Nanobody design against a RelE/ParE family toxin

An isoleucine on a helix, ringed by side chains of the starting nanobody, stands out at this site on a type II toxin-antitoxin system RelE/ParE family toxin from Spirosomataceae. Structures and binding effects alike are computed, not measured, and may be mistaken.

Target: MNQAKEVYWSALAKDTYADLLKYLLDNYPSEIAINLDEKVKNLINSLQYFDQLCPPSKVVKNYHKCVINKHNSLIYRINNNHIEIVAFIDNRSDFAY

Starting nanobody: EVQLLESGGGLVQPGGSLRLSCAASGRTNSIYLMAWFRQAPGKERELVSEIYRSGSTNYADSVKGRFTISRDNSKNTLYLQMNSLKPEDTAVYYCNAIDREDNDINIYWGQGTLVTVSS

Backbone model:
Amino acid sequence: MNQAKEVYWSALAKDTYADLLKYLLDNYPSEIAINLDEKVKNLINSLQYFDQLCPPSKVVKNYHKCVINKHNSLIYRINNNHIEIVAFIDNRSDFAY
Amino acid sequence: EVQLLESGGGLVQPGGSLRLSCAASGRTNSIYLMAWFRQAPGKERELVSEIYRSGSTNYADSVKGRFTISRDNSKNTLYLQMNSLKPEDTAVYYCNAIDREDNDINIYWGQGTLVTVSS
């Protein structure tokens, strides 16, 4: 049986996620931010068991991009036996990954 | 860190009343918003009511006029007074809190309390 990999968040991931939640809370009903947070937690839980769940980058080795919704994606990488959450990006951004 | 503990759920007849409580403990001074959500079997979780630090409130249309959210700041406790209960109100009710301090935003959930409205 697959064992769950440990997950940690880079400083950039923490900052970009906080910025996203702040933006949503400032501009939309609280449900929007709350529902996004639940989707993100469920996605990260899945990644702990299925680290190839999302398409890999052709540019940066071991980077993967998970589309969360129309506007946002989660970038992660696999380091040895753990998952590193790298950043949350706007789907139209030119984030180098 | 914030911990949330719900209480007050139970079995009640249609037309009855219940009062739910949610005790918040830990670092509660940054709490921006507290809310009640509910989830009925086979359905998605939905917002019931919320109260901001400012005192502003919102209610789902299905509960307006029957439910009242309030907060006791001296006890760090959130309440939901539920009157004129209907079978459709049967669900697990969850307390939710959002804290907001500097660039940190955290979202917390309680474990839920079951409300059953049945004859």

Numbering is sequential along each chain, not by an antibody scheme. Edits are always to the nanobody, and each design is compared with the running best, initially the starting sequence.

1. Problem: Nanobody Tyr32 grazes target Leu25, Asn96 rests on target Ile34, Ile98 touches both, and Asn103 hydrogen-bonds to target Lys22. What does Y32F/N96R/I98T/N103E do? Solution: It is inferior by the score, with no reliable pose. Making Ile98 polar may weaken hydrophobic packing, but no edit is isolated.

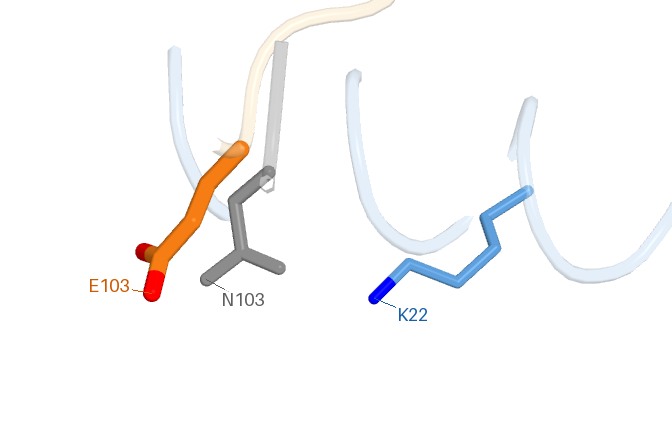
N103E near target Lys22, overlaid on the earlier pose, with the old side chain gray, the new one orange and the target blue. Dashes in these pictures mark polar contacts in a single prediction; the text counts only contacts that most of the models share.

2. Problem: Leu33 in CDR1 brushes target Ser30. How does L33F fare? Solution: The edit is predicted to be deleterious. The binding pose becomes uncertain, perhaps because the ring is too bulky here.

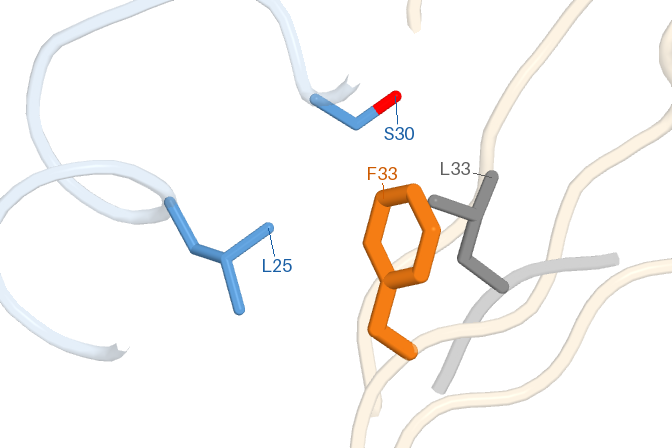
L33F with target Leu25 and Ser30.

3. Problem: In CDR3, Asn96, Ile98 and Ile107 share target Ile34; Ile98 also meets target Leu25, Ile107 meets target Asp37, and Arg100 forms a salt bridge with target Asp26. What follows from N96R/I98V/R100Y/I107G? Solution: This design is inferior by the score and lacks a dependable pose. Shrinking two isoleucines plausibly strips cover from target Ile34.

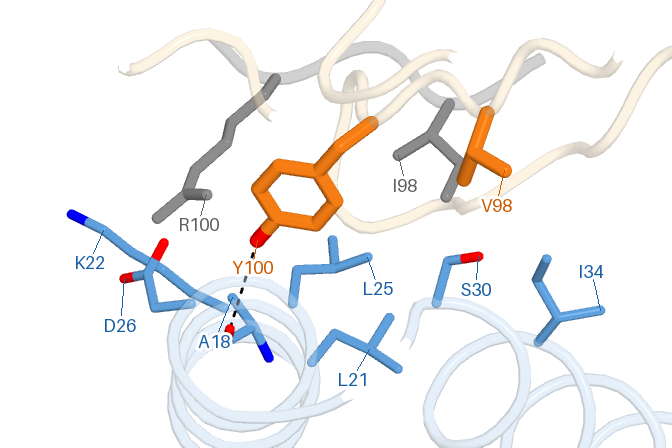
R100Y and I98V with target residues including Lys22, Leu25, Asp26 and Ile34.

4. Problem: What about L33I, at the leucine that skims target Ser30? Solution: It is superior by the score and becomes the running best. Ile33 packs against target Ser30, nanobody Glu50 gains contacts with target Pro29 and the Ser30 backbone, and Arg100 reaches target Lys22. A compact, beta-branched side chain may seat this region better than leucine or phenylalanine.

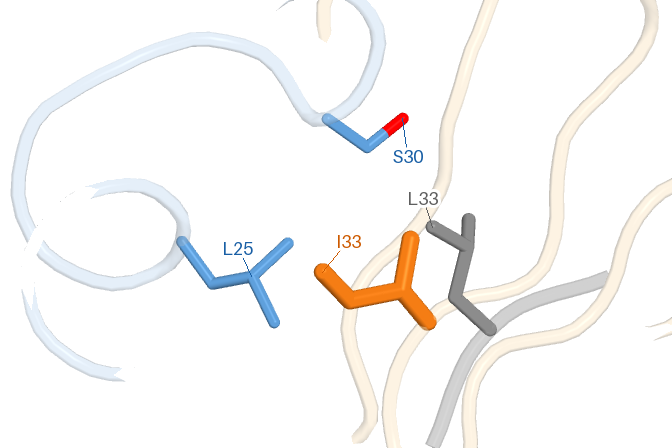
L33I with target Leu25 and Ser30.

5. Problem: Tyr32 lies on target Leu25, Ile98 spans target Leu25 and Ile34, and both Asn103 and the Asp102 backbone hydrogen-bond to target Lys22. How does Y32V/I98N/D102P/N103T compare? Solution: It is predicted to be strongly deleterious, and no trustworthy pose emerges. Asparagine probably suits the hydrophobic patch poorly, and proline may distort the loop.

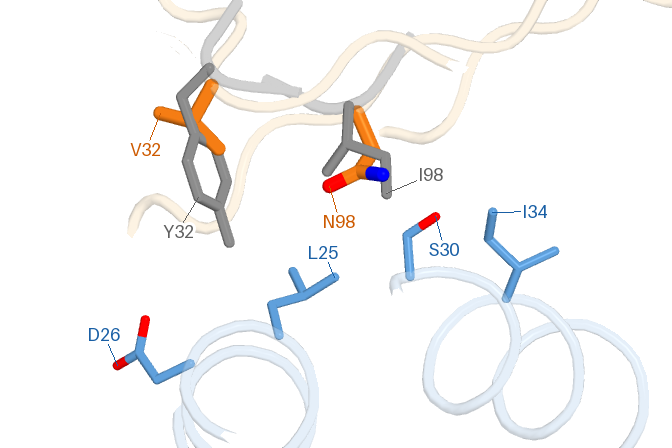
I98N and Y32V overlaid on the earlier pose, with target Leu25, Asp26, Ser30 and Ile34.

6. Problem: Asp99 in CDR3 has no consistent contact with the target. What is the effect of D99T? Solution: The edit is predicted to be beneficial and joins the running best. Thr99 makes no consistent contact either, so contacts leave the gain unexplained.

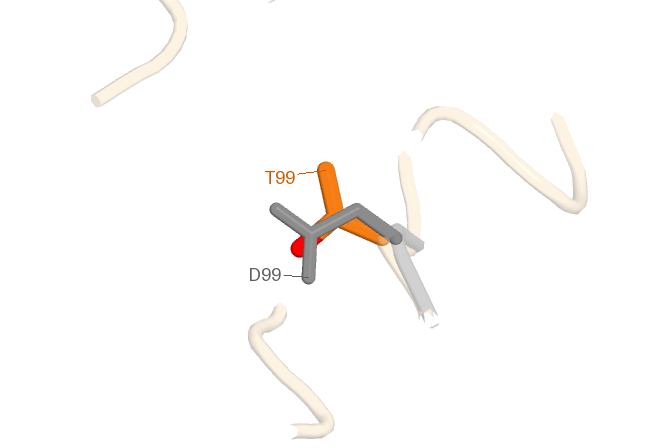
D99T, with no target residue near enough to draw.

7. Problem: Glu50 touches target Pro29 and hydrogen-bonds to target Ser30, Arg100 engages target Lys22 and Asp26, Asp102 grazes that lysine, and Ile107 covers target Ile34 and Asp37. What comes of E50K/R100K/D102N/I107V? Solution: The result is far inferior by the score, without a settled pose. Lysine cannot replace Glu50 as a hydrogen-bond acceptor, which is one possible cause.

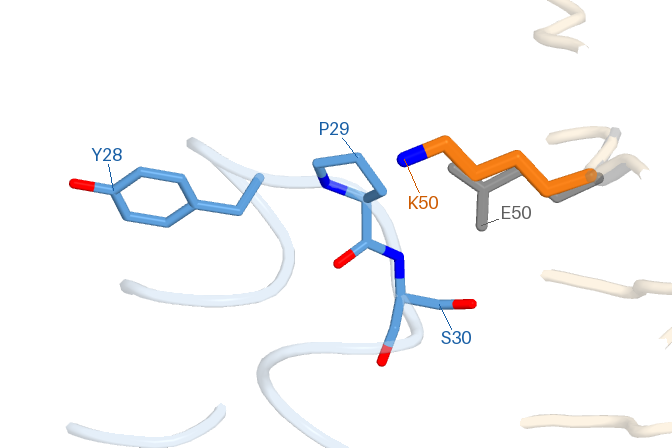
E50K overlaid on the earlier pose, with target Tyr28, Pro29 and Ser30.

8. Problem: Tyr52 in CDR2 skims target Leu25, Tyr28, Pro29 and Ser30, and Asp102 skims target Lys22. Ile98 and Ile107 flank target Ile34, also reaching Leu25 and Asp37 respectively. How does Y52V/I98T/D102V/I107V do? Solution: It is predicted to be highly deleterious. The pose is unresolved, possibly because smaller side chains leave gaps.

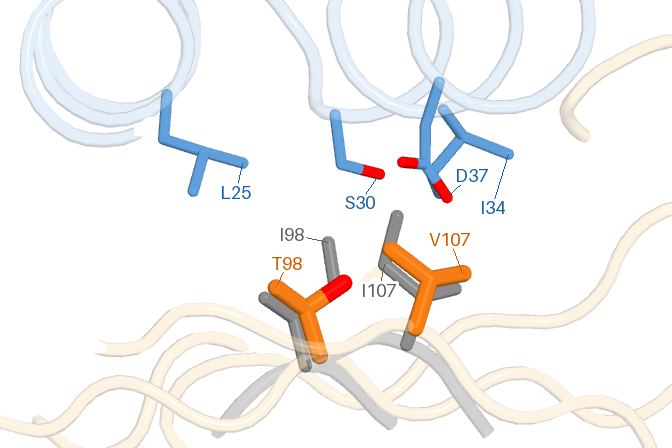
I98T and I107V with target Leu25, Ser30, Ile34 and Asp37.

9. Problem: Ile107 sits against target Ile34 and Asp37. What does I107P do? Solution: By the score it is far inferior, yielding no credible pose. Proline likely both reduces packing and disturbs the CDR3 backbone.

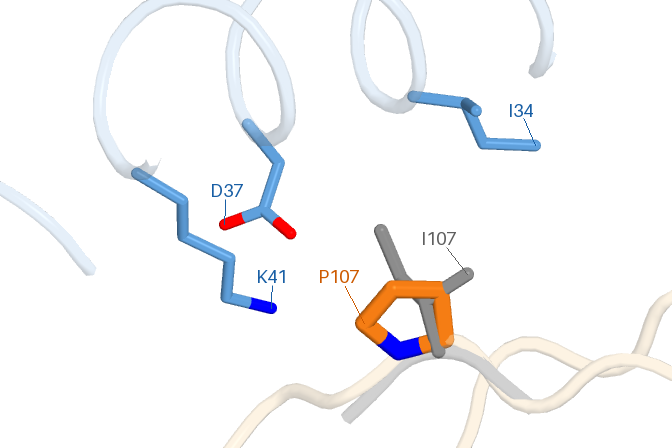
I107P overlaid on the earlier pose, with target Ile34, Asp37 and Lys41.

10. Problem: Asn96 now only brushes target Ile34. How does N96W fare? Solution: The edit is predicted to be severely deleterious, and the model cannot place the nanobody with confidence. There may be no room for tryptophan at the base of CDR3.

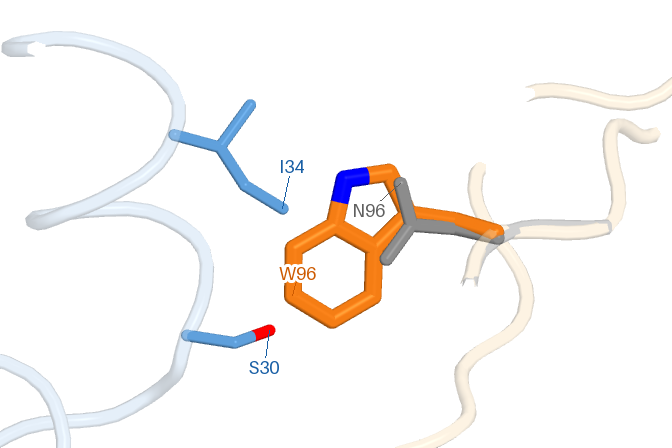
N96W overlaid on the earlier pose, with target Ser30 and Ile34.

11. Problem: Nanobody Asn29, Met34 and Arg53 make no lasting target contact, while Arg100 lies on target Lys22 and pairs with target Asp26. What does N29G/M34L/R53D/R100I bring? Solution: It is superior by the score, and all four edits carry forward. Ile100 keeps the Lys22 contact without the salt bridge, the other three remain out of contact, and nanobody Ile105 trades target Leu25 for Ala18. Isoleucine may suit the lysine's hydrocarbon stem, though no single edit can take credit.

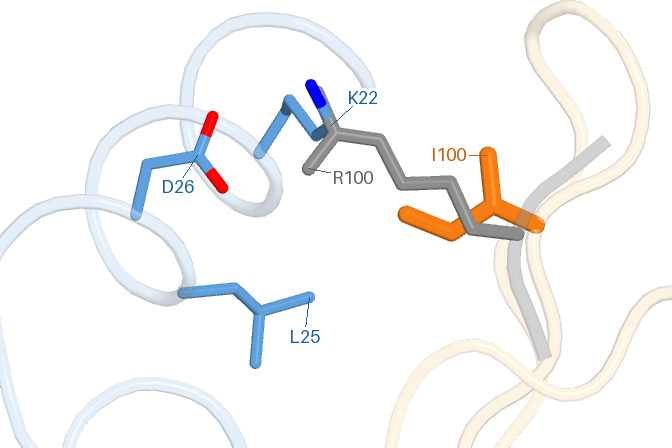
R100I with target Lys22, Leu25 and Asp26.

12. Problem: Tyr32 and Ile100 rest on target Lys22, Tyr32 hydrogen-bonds to target Asp26, Tyr52 bonds to the target's Leu25 backbone, and Asn96 grazes target Ile34. What follows from Y32K/Y52F/N96D/I100A? Solution: The design is far inferior by the score, its pose uncertain. Losing the Tyr52 hydroxyl and trimming Ile100 could both contribute.

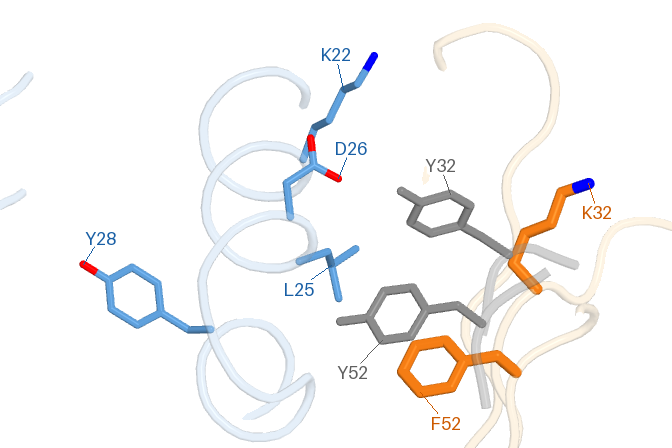
Y32K and Y52F with target Lys22, Leu25, Asp26 and Tyr28.

13. Problem: Tyr52 bonds to the target's Leu25 backbone, while Ile100, Ile105 and Ile107 together cover target Ala18, Leu21, Lys22, Ile34 and Asp37. How does Y52N/I100V/I105A/I107T compare? Solution: It is predicted to be strongly deleterious, with no convincing pose. Shortening three isoleucines probably removes too much hydrophobic surface.

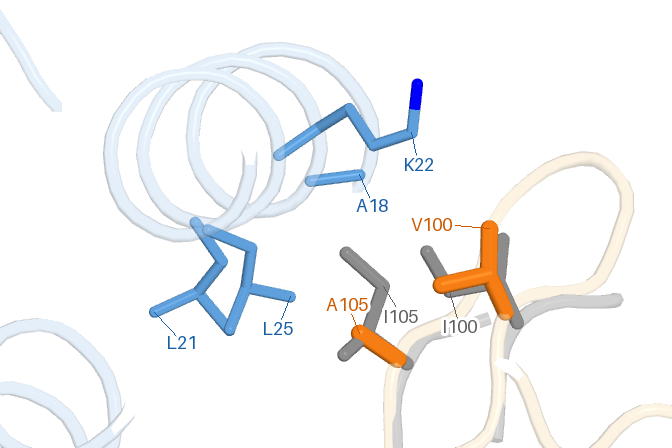
I105A and I100V overlaid on the earlier pose, with target Ala18, Leu21, Lys22 and Leu25.

14. Problem: Tyr52 and Ile98 meet target Leu25; Asn96 (lightly), Ile98 and Ile107 meet target Ile34; and Ile107 reaches target Asp37. What does Y52F/N96G/I98L/I107V do? Solution: By the score this is far inferior, and no firm pose appears. Exact shape may matter around target Ile34, although the missing hydroxyl or the flexible glycine could also be responsible.

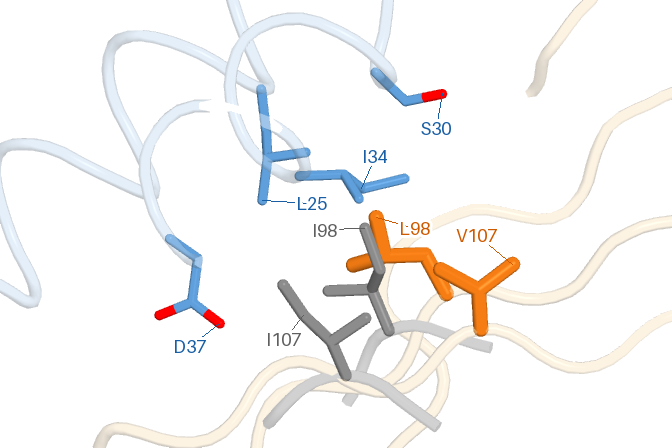
I98L and I107V with target Leu25, Ser30, Ile34 and Asp37.

15. Problem: Asn103 now hydrogen-bonds to target Asp15 and touches target Ala18. What is the effect of N103D? Solution: It is predicted to be neutral and is not kept. Asp103 sits near the like charge of target Asp15, but solvent at the interface edge may soften the repulsion.

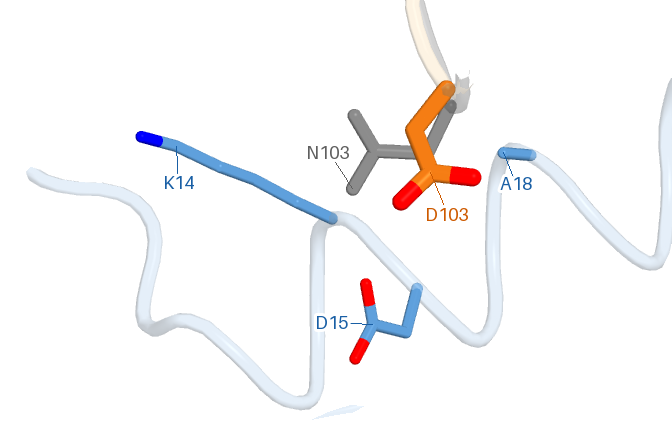
N103D with target Lys14, Asp15 and Ala18.

16. Problem: Tyr32 contacts target Lys22 and Asp26, Glu50 bonds to target Ser30, Ile100 touches target Lys22, and Ile107 covers target Ile34 and Asp37. How does Y32F/E50Q/I100V/I107L fare? Solution: The combination is far inferior by the score. Gln50 and Val100 preserve their contacts, Phe32 exchanges target Asp26 for Leu25, and Leu107 loses target Asp37. These modest shifts hardly explain so large a drop.

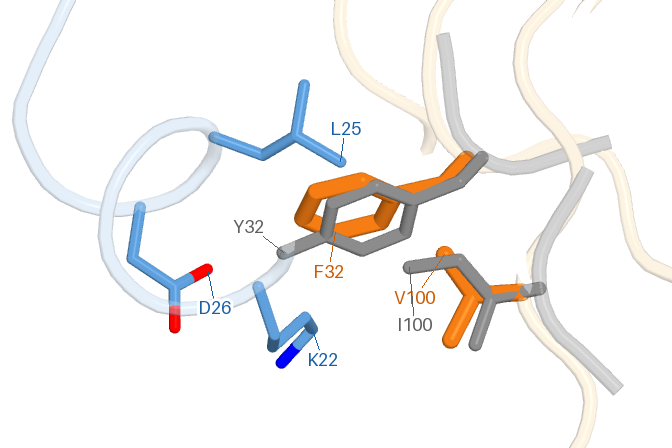
Y32F and I100V with target Lys22, Leu25 and Asp26.

17. Problem: Tyr32 leans on target Lys22 and hydrogen-bonds to target Asp26. What comes of Y32R? Solution: It is about level by the score, so the running best stands. Arg32 holds no stable target contact, suggesting that the tyrosine's contacts are dispensable.

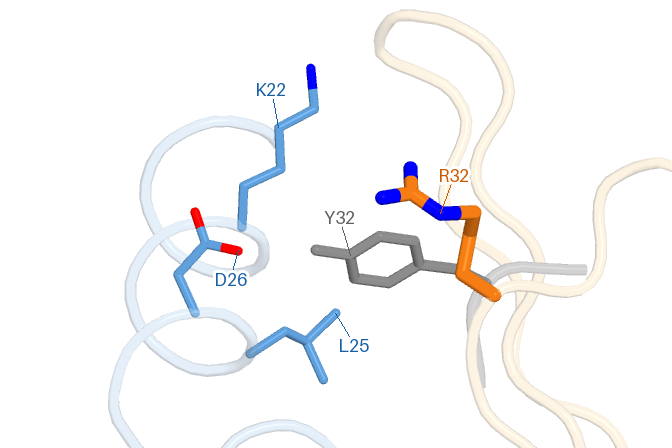
Y32R with target Lys22, Leu25 and Asp26.

The overall best is design 11, carrying N29G/L33I/M34L/R53D/D99T/R100I. It is far superior to the start by the score, with a confidently predicted interface.

Final nanobody: EVQLLESGGGLVQPGGSLRLSCAASGRTGSIYILAWFRQAPGKERELVSEIYDSGSTNYADSVKGRFTISRDNSKNTLYLQMNSLKPEDTAVYYCNAITIEDNDINIYWGQGTLVTVSS

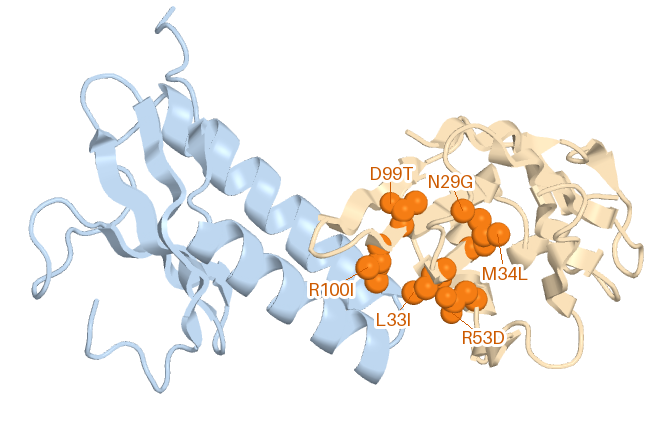
The final complex, target pale blue and nanobody pale orange, with side chains changed from the start as orange spheres.

The predictions favor branched hydrophobic side chains against the target's helices: nanobody Ile98 and Ile107 around target Ile34, Ile33 and Ile98 on target Leu25, and Ile100 and Ile105 on target Lys22, with Ile105 extending to Ala18 and Leu21. The unvaried framework adds Phe37 and Leu47 on target Glu31, and an Arg45 salt bridge to target Glu38. Hydrogen bonds from nanobody Glu50 to target Ser30 and from Tyr52 to the target's Leu25 backbone look worth keeping, though neither is tested alone.

Nanobody positions 32 and 103 appear tolerant, threonine is preferred to aspartate at 99, and a salt bridge to target Asp26 seems optional. The predictions argue against bulky rings at nanobody positions 33 and 96, proline at 107 and, on evidence from combined edits only, shrinking the CDR3 isoleucines or making them polar.